Student: The target is a bacterial plasmid stabilization protein: MSCKVRYTLAAKEDLKRLFTFLAEHDIQAAKHARKTIATSIQLLEQFPFTCRKAVSDSACLRELVISFGGAGYVALFEIEDNETVTVLAVRHQREDDYH

The starting antibody Fv is: VH: EVQLVESGGGLVQPGGSLRLSCAASGFDFGYSYMNWVRQAPGKGLEWVGEIGAKYRSYTTHYAESVKGRFTISRDDSKNSLYLQMNSLKTEDTAVYYCARLRPKVVNAVPAKVKKDPWGQGTTVTVSS VL: DIVMTQTPLSLSVTPGQPASISCKSSQSVLDDIVEILVNWVLQKPGQSPQRLIYETSNRDSGVPDRFSGSGSGTDFTLKISRVEAEDVGVYYCMQGYRGTTFGQGTKLEIK

Backbone model:
Amino acid sequence: MSCKVRYTLAAKEDLKRLFTFLAEHDIQAAKHARKTIATSIQLLEQFPFTCRKAVSDSACLRELVISFGGAGYVALFEIEDNETVTVLAVRHQREDDYH
Amino acid sequence: EVQLVESGGGLVQPGGSLRLSCAASGFDFGYSYMNWVRQAPGKGLEWVGEIGAKYRSYTTHYAESVKGRFTISRDDSKNSLYLQMNSLKTEDTAVYYCARLRPKVVNAVPAKVKKDPWGQGTTVTVSS
Amino acid sequence: DIVMTQTPLSLSVTPGQPASISCKSSQSVLDDIVEILVNWVLQKPGQSPQRLIYETSNRDSGVPDRFSGSGSGTDFTLKISRVEAEDVGVYYCMQGYRGTTFGQGTKLEIK
Repeated sequence: MSCKVRYTLAAKEDLKRLFTFLAEHDIQAAKHARKTIATSIQLLEQFPFTCRKAVSDSACLRELVISFGGAGYVALFEIEDNETVTVLAVRHQREDDYH
Repeated sequence: EVQLVESGGGLVQPGGSLRLSCAASGFDFGYSYMNWVRQAPGKGLEWVGEIGAKYRSYTTHYAESVKGRFTISRDDSKNSLYLQMNSLKTEDTAVYYCARLRPKVVNAVPAKVKKDPWGQGTTVTVSS
Repeated sequence: DIVMTQTPLSLSVTPGQPASISCKSSQSVLDDIVEILVNWVLQKPGQSPQRLIYETSNRDSGVPDRFSGSGSGTDFTLKISRVEAEDVGVYYCMQGYRGTTFGQGTKLEIK
């Protein structure tokens, strides 16, 4: 089953924030992280239900863990129907919550 | 069943204060953006403000007409949304609705998303 | 602020005839993103608002297929292919990208 992946405005702003933060330290790592995030989010096109639930009582609100270096990122998404997922937020793993 | 119920409206004089409440049930309130929208008598809908979910650190945004006078808050443990209105003006006279409005997406695709429930409204009258 | 401008502000339609409502936004909400999506909301007499169309062209569940939404950029349209008596009310377009703003509303009446 193939899903279309769409983003909230806030999720796109998260991706820009995460890129900018890392680019201030290492632009090549930032470019690589951006590609890693994009590639990992593409997995939601095929396997959105294999990701962990964000809340135990919601089958459709899920998190995708994205490994990068010694840490990584987490994407919060919602499965809207059998054909669509919406990325709601993205954070670095060391952040306490999404921004 | 999805339900939003506003309360706390009434008659108040200019310069006064009022606190509105909205009780939510039947949906994942803690992961929902919540909004206040008002409608003056015989007029159209006017957005008042929003408060994000916990995953957005409860960030608030307000219409310019109410900024500095109104404060939106929520209590996820009570599934409740609040609007504190201070320095009220006659122009604030309206029916106040609470609503869940889903976060905006940046790319159009066909999707069957959950509904955006609206409450029935509570009336605020600001008059001397 | 993004201004949403609806035309016409009032429609009087014979049952069975089509209706069309235009909504224009004053500017792009997103600096690097060209797709603005709007919702259409209907407020029937004496009722709370209810969403009719979301993300420009998607009908909510229970909305008859005689309703259709379209548009892109700054120009959006709601069409009703055959107006029925139950369609009376005020139709609002709305955007939510820079705060939420509504159009002025279009009152639909049956002639």

Tutor: Every structure and outcome here is a computed prediction, with no experiment to confirm it.

Student: Numbering each chain sequentially, the first trial is heavy-chain N107D with K112N. True or false: they boost affinity.

Tutor: False; predicted affinity goes down. Heavy-chain 107 still grazes target R6 and Y7, and 112 keeps its backbone hydrogen bond to target D81. Light-chain L30 loses touch with target L9, but the mutated sites themselves offer no explanation.

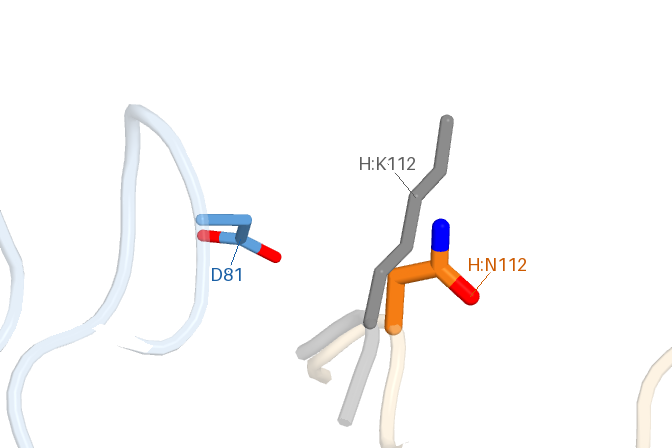
Heavy-chain K112N beside target D81, with the old side chain gray, the new one orange and the target blue. Each close-up shows one of several predicted models, with close polar atoms joined by dashes; the text counts only contacts that most of the models share.

Student: Does heavy-chain A111P do anything to binding at all?

Tutor: Yes, it weakens predicted binding. Alanine rests against target T84, and proline keeps that contact while also reaching target R6. Its ring may constrain the CDR-H3 backbone in a way that costs more than the added contact returns.

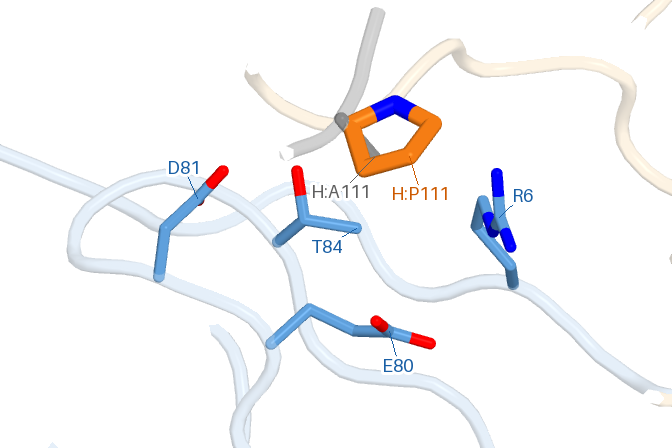
Heavy-chain A111P with target R6, E80, D81 and T84.

Student: Characterise the effect of heavy-chain R56L with V106Y.

Tutor: Very unfavourable: modelled binding suffers badly. Heavy-chain R56 forms a salt bridge with target D14 and hydrogen bonds to the target backbone at A10, L88 and H99. Heavy-chain V106 pairs its backbone with target Y7 and nestles against Y7, L9 and K12. The variant cannot be placed reliably, so its contacts are unknown. Leucine cannot supply arginine's polar bonds, and tyrosine may be too bulky; either could be responsible.

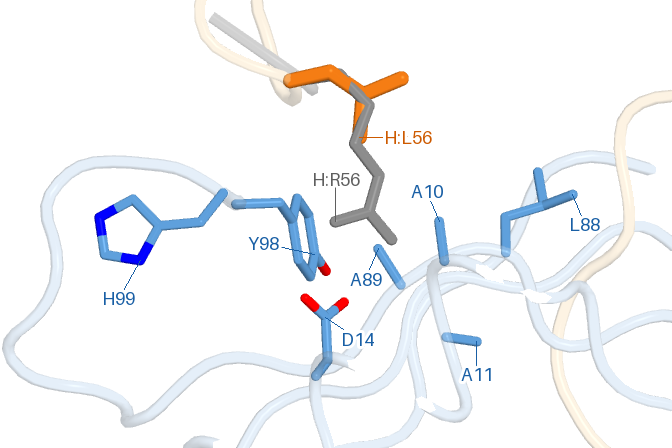
Heavy-chain R56L laid onto the earlier pose, near target A10, D14, L88 and H99.

Student: Verdict on heavy-chain V113H with light-chain L30M?

Tutor: Detrimental, by prediction. Histidine trades valine's packing against target E80 for a hydrogen bond to target R6, while methionine gives up leucine's contact with target L9. The new bond may not repay the lost packing.

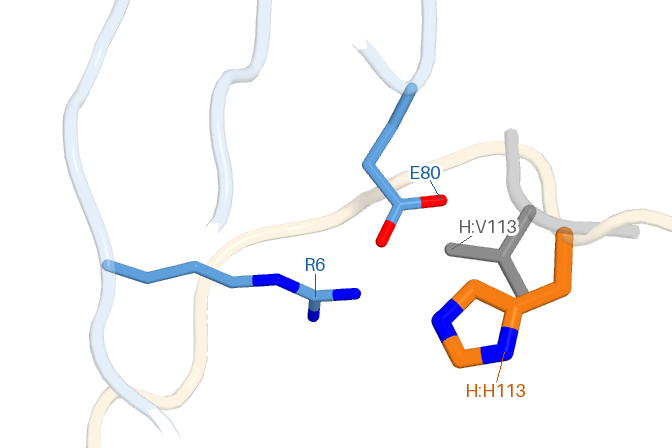
Heavy-chain V113H with target R6 and E80.

Student: True or false: heavy-chain N107D with K114P boosts affinity.

Tutor: False; computed affinity stays about level, and the start remains the working design. Heavy-chain 107 still skims target R6 and Y7, while 114 shifts its faint contact from target E78 to E80. This hints that K112N was the costly mutation in the first trial, though neither trial isolates it.

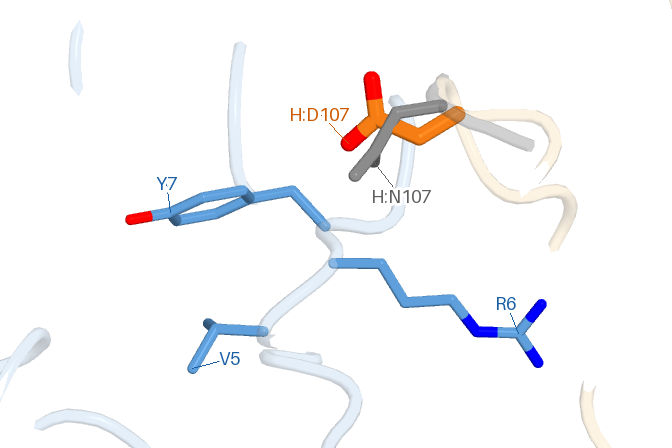
Heavy-chain N107D with target V5, R6 and Y7.

Student: Does heavy-chain P110E with V113Y do anything to binding?

Tutor: Yes, the pair is expected to weaken it. The backbone at heavy-chain 110 still bonds to target T84, but tyrosine loses valine's contact with target E80 and finds no lasting replacement. Both larger residues tried at 113 accompany a decline, so compact valine may fit better, although each comes with another mutation.

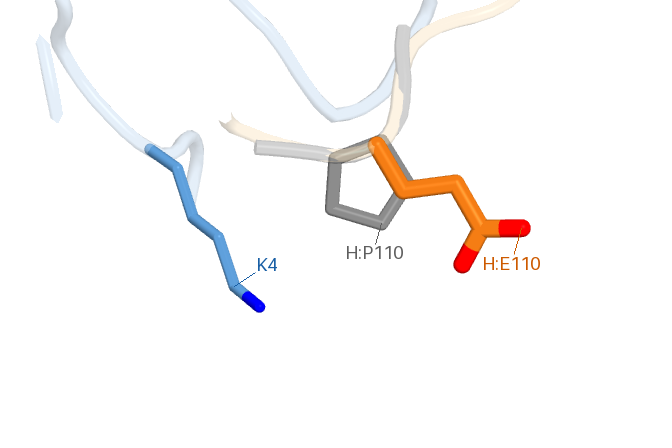
Heavy-chain P110E beside target K4.

Student: How would you characterise heavy-chain R102K with V105G?

Tutor: Unfavourable: predicted binding suffers. Lysine preserves the salt bridges to target E78 and E80, but glycine hardly reaches target R6 and Y7, where valine sits snugly. Backbone hydrogen bonds also vanish between heavy-chain K104 and target L9, and between heavy-chain K112 and target D81. Glycine's flexibility plausibly loosens the loop, though R102K may contribute.

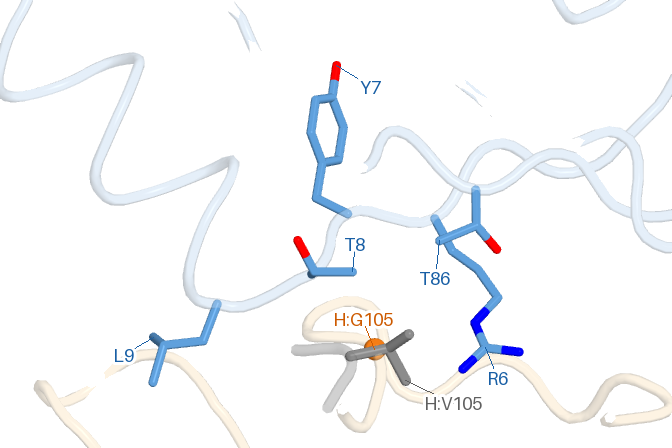
Heavy-chain V105G with target R6, Y7, T8, L9 and T86.

Student: Verdict on heavy-chain K104Q with light-chain G96K?

Tutor: Beneficial in the prediction, so both enter the working design. Glutamine keeps the backbone bond to target L9, light-chain 96 makes no lasting target contact before or after, and light-chain L30 slips off target L9. These contacts don't explain the gain, and neither mutation can take the credit alone.

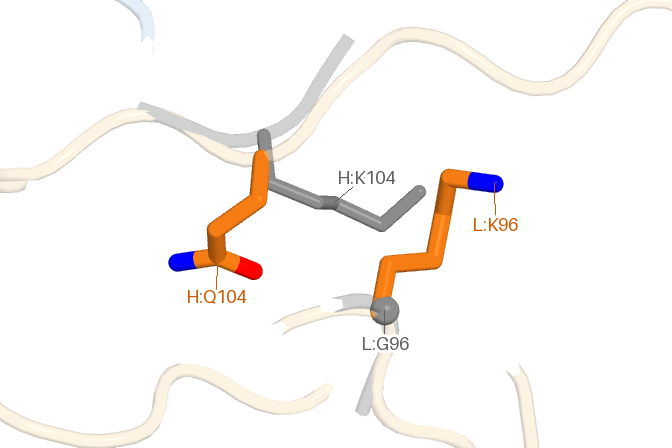
Close-up of heavy-chain K104Q and light-chain G96K, with no target residue near enough to draw.

Student: True or false: heavy-chain V109W with light-chain I33D boosts affinity.

Tutor: True, predicted affinity goes up, and both are carried forward. Valine touches target K4, whereas tryptophan spans K4 and T84; its broad ring may suit their nonpolar portions. Light-chain 33 has no stable target contact either way, but neighbouring V34 now meets target L9. Heavy-chain P103 and N107 lose their packing against target T8 and R6, respectively. Either mutation could drive the gain.

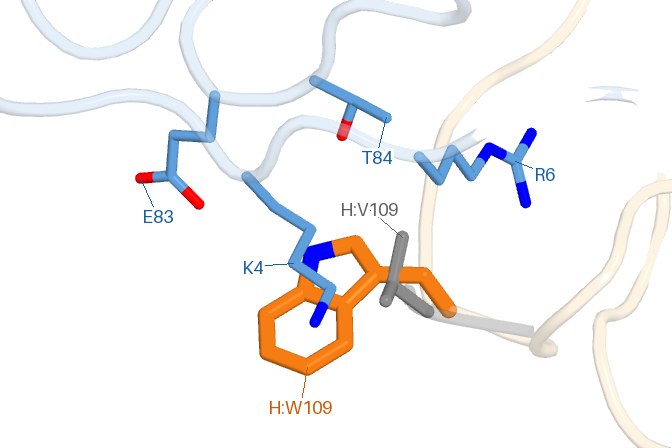
Heavy-chain V109W with target K4, R6, E83 and T84.

Student: Does heavy-chain D28L do anything to binding?

Tutor: Yes, it strengthens modelled binding and joins the working design. This CDR-H1 position moves its contact from target L61 to V55, while heavy-chain Y31 lets go of target A54. Leucine probably suits this hydrophobic patch better than aspartate, whose charge is costly to take out of water.

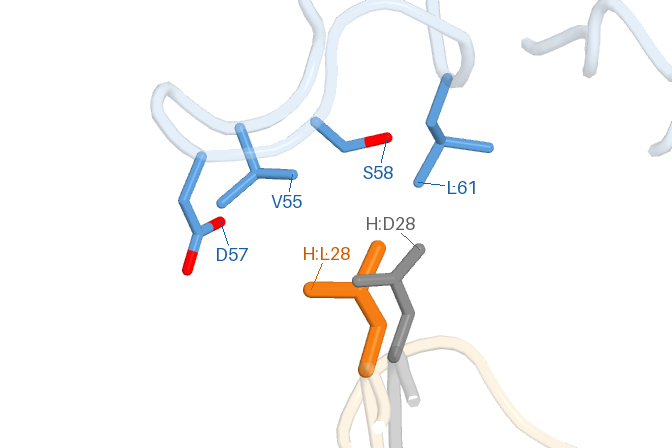
Heavy-chain D28L with target V55, D57, S58 and L61.

Student: Characterise the effect of heavy-chain Y31L.

Tutor: Strongly unfavourable: predicted binding falls sharply. Tyrosine lies across target V55, L61 and L76. Leucine keeps V55 and L61 but misses L76, and heavy-chain L28 loses target V55 as well. Being hydrophobic seems insufficient here; the patch apparently needs the ring's reach and shape.

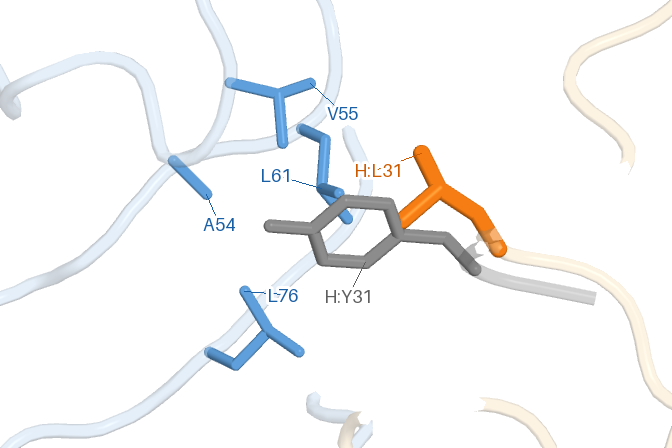
Heavy-chain Y31L with target A54, V55, L61 and L76.

Student: Verdict on heavy-chain Y55F with S57T?

Tutor: About neutral, as computed, so neither is kept. Phenylalanine covers target L76, L88, A89 and Y98 just as tyrosine does, suggesting the hydroxyl is dispensable. Threonine drops serine's hydrogen bond to the backbone of target Y98, and heavy-chain R56 comes away from target H99, with little net effect.

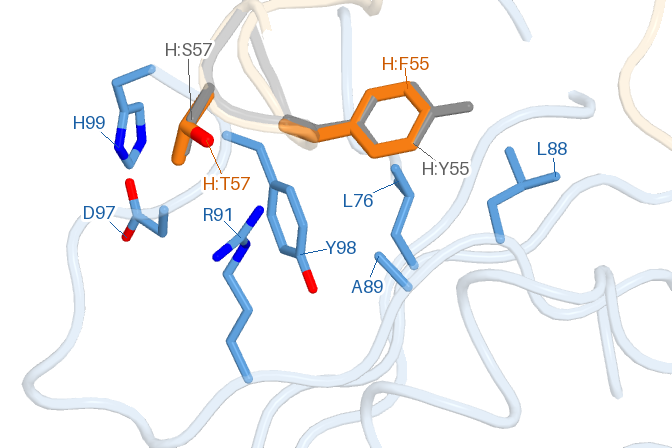
Heavy-chain Y55F and S57T near target L76, L88, A89, Y98 and H99.

Student: True or false: heavy-chain S57T with V105I boosts affinity.

Tutor: False; expected affinity goes down. Threonine again loses the bond to target Y98 and only brushes H99, while isoleucine leans on target R6 as valine does. Since S57T is tolerated alongside Y55F, suspicion falls on V105I. Together with the glycine trial, this suggests a valine-sized space, though the contacts show no crowding.

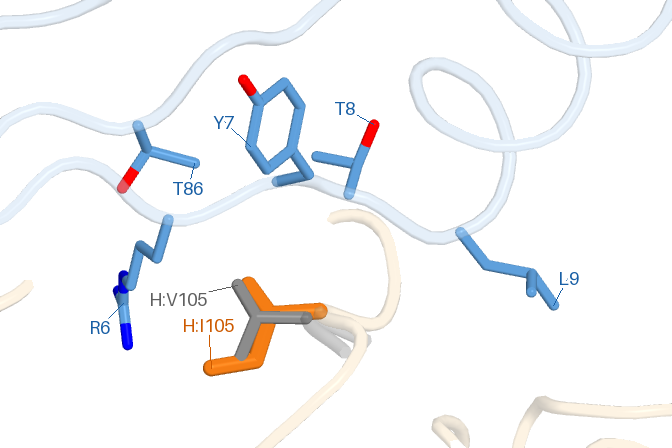
Heavy-chain V105I with target R6, Y7, T8, L9 and T86.

Student: Does heavy-chain A108W affect binding at all?

Tutor: Yes, it greatly weakens predicted binding. Alanine just grazes target R6, and tryptophan makes no consistent target contact. Heavy-chain W109 even gains packing with target V5 and a hydrogen bond to T84, so the contacts don't account for the drop. Perhaps the loop's binding shape accommodates the bulk poorly.

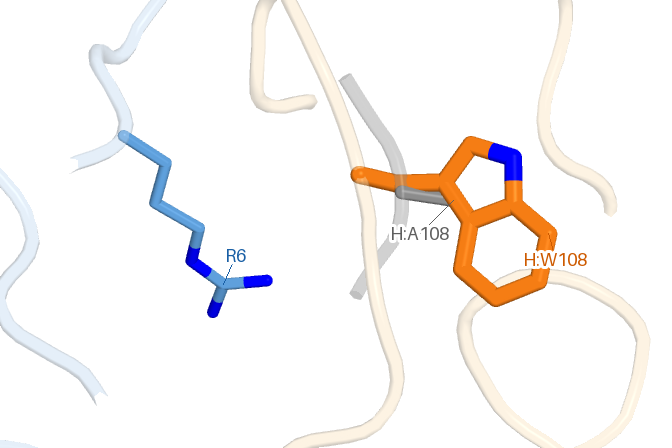
Heavy-chain A108W beside target R6.

Student: Characterise heavy-chain L28D with W109I.

Tutor: Unfavourable: computed binding suffers. Aspartate leaves target V55 for L61 and a hydrogen bond to S58, but sits near the like charge of target D57. Isoleucine retains target K4 and R6 but lacks tryptophan's contact with T84. Elsewhere, backbone hydrogen bonds are both gained and lost. Undoing D28L could explain the decline by itself, so the cost of W109I is uncertain.

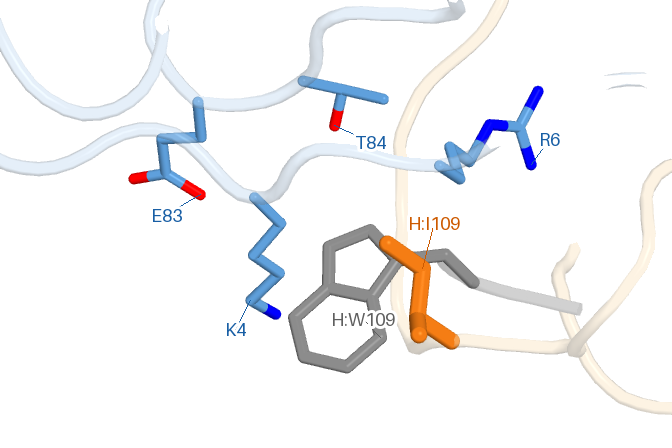
Heavy-chain W109I with target K4, R6, E83 and T84.

Student: Verdict on heavy-chain Y55N?

Tutor: Severely detrimental, by prediction. Asparagine still touches target L76 and Y98 and adds a backbone bond with H99, but loses L88 and A89. Heavy-chain L28 also picks up target L61. Given that phenylalanine is tolerated, the aromatic ring's coverage of this hydrophobic surface is probably what matters.

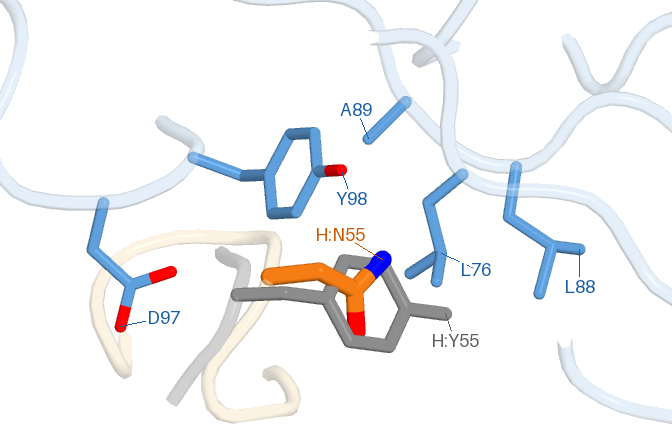
Heavy-chain Y55N with target L76, L88, A89, D97 and Y98.

Student: True or false: heavy-chain K54H with S57N boosts affinity.

Tutor: False; predicted affinity stays roughly level, and the working design stands. Lysine only skims target D97 and Y98, and histidine has no settled contact. Asparagine reduces serine's bond with target Y98 to a glancing touch, and heavy-chain L28 loses target V55. Both mutated positions appear peripheral.

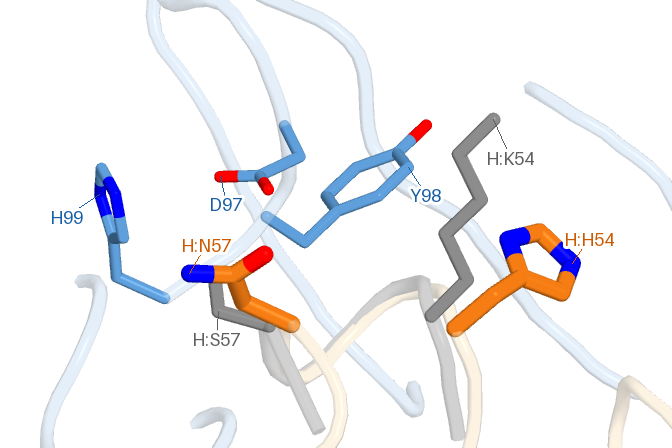
Heavy-chain S57N and K54H with target D97, Y98 and H99.

Student: Which design ranks highest overall?

Tutor: The one carrying heavy-chain D28L, K104Q and V109W with light-chain I33D and G96K. It is predicted to bind far better than the start, with a confidently modelled interface.

Its sequence is: VH: EVQLVESGGGLVQPGGSLRLSCAASGFLFGYSYMNWVRQAPGKGLEWVGEIGAKYRSYTTHYAESVKGRFTISRDDSKNSLYLQMNSLKTEDTAVYYCARLRPQVVNAWPAKVKKDPWGQGTTVTVSS VL: DIVMTQTPLSLSVTPGQPASISCKSSQSVLDDDVEILVNWVLQKPGQSPQRLIYETSNRDSGVPDRFSGSGSGTDFTLKISRVEAEDVGVYYCMQKYRGTTFGQGTKLEIK

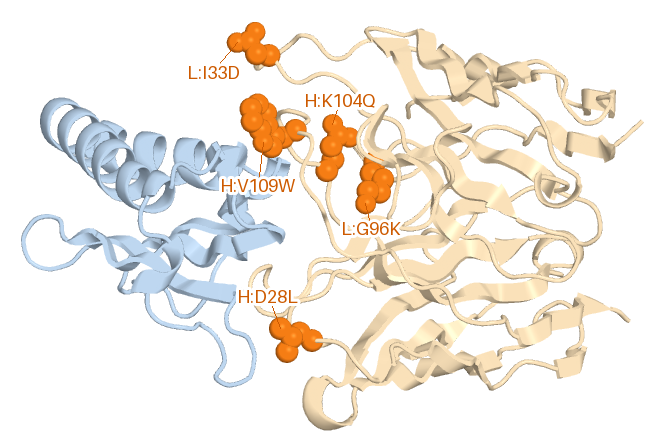
The final complex, with the target pale blue, the binder pale orange and side chains that differ from the start as orange spheres.

Student: So what does this target want from a binder?

Tutor: The predictions favour aromatic rings over its hydrophobic surface: heavy-chain 31 on target V55, L61 and L76, and heavy-chain 55 on target L76, L88, A89 and Y98. Nearby, heavy-chain 28 does better as leucine than as aspartate.

They also favour a CDR-H3 whose backbone pairs with target L9 and Y7 through heavy-chain 104 and 106, with small alanines at 108 and 111. Valines at heavy-chain 105, 106 and 113 and tryptophan at 109 look suitable too, though that evidence comes from paired mutations.

Complementary charges complete the modelled interface: heavy-chain R56, R102 and K114 meet target D14, E80 and E78, while light-chain D32 and E55 meet target K16 and R6.

On the heavy chain, the predictions argue against removing the rings at 31 or 55, adding bulk at 108 or placing proline at 111, and more tentatively against giving up R56 or resizing the CDR-H3 valines at 105, 106 and 113.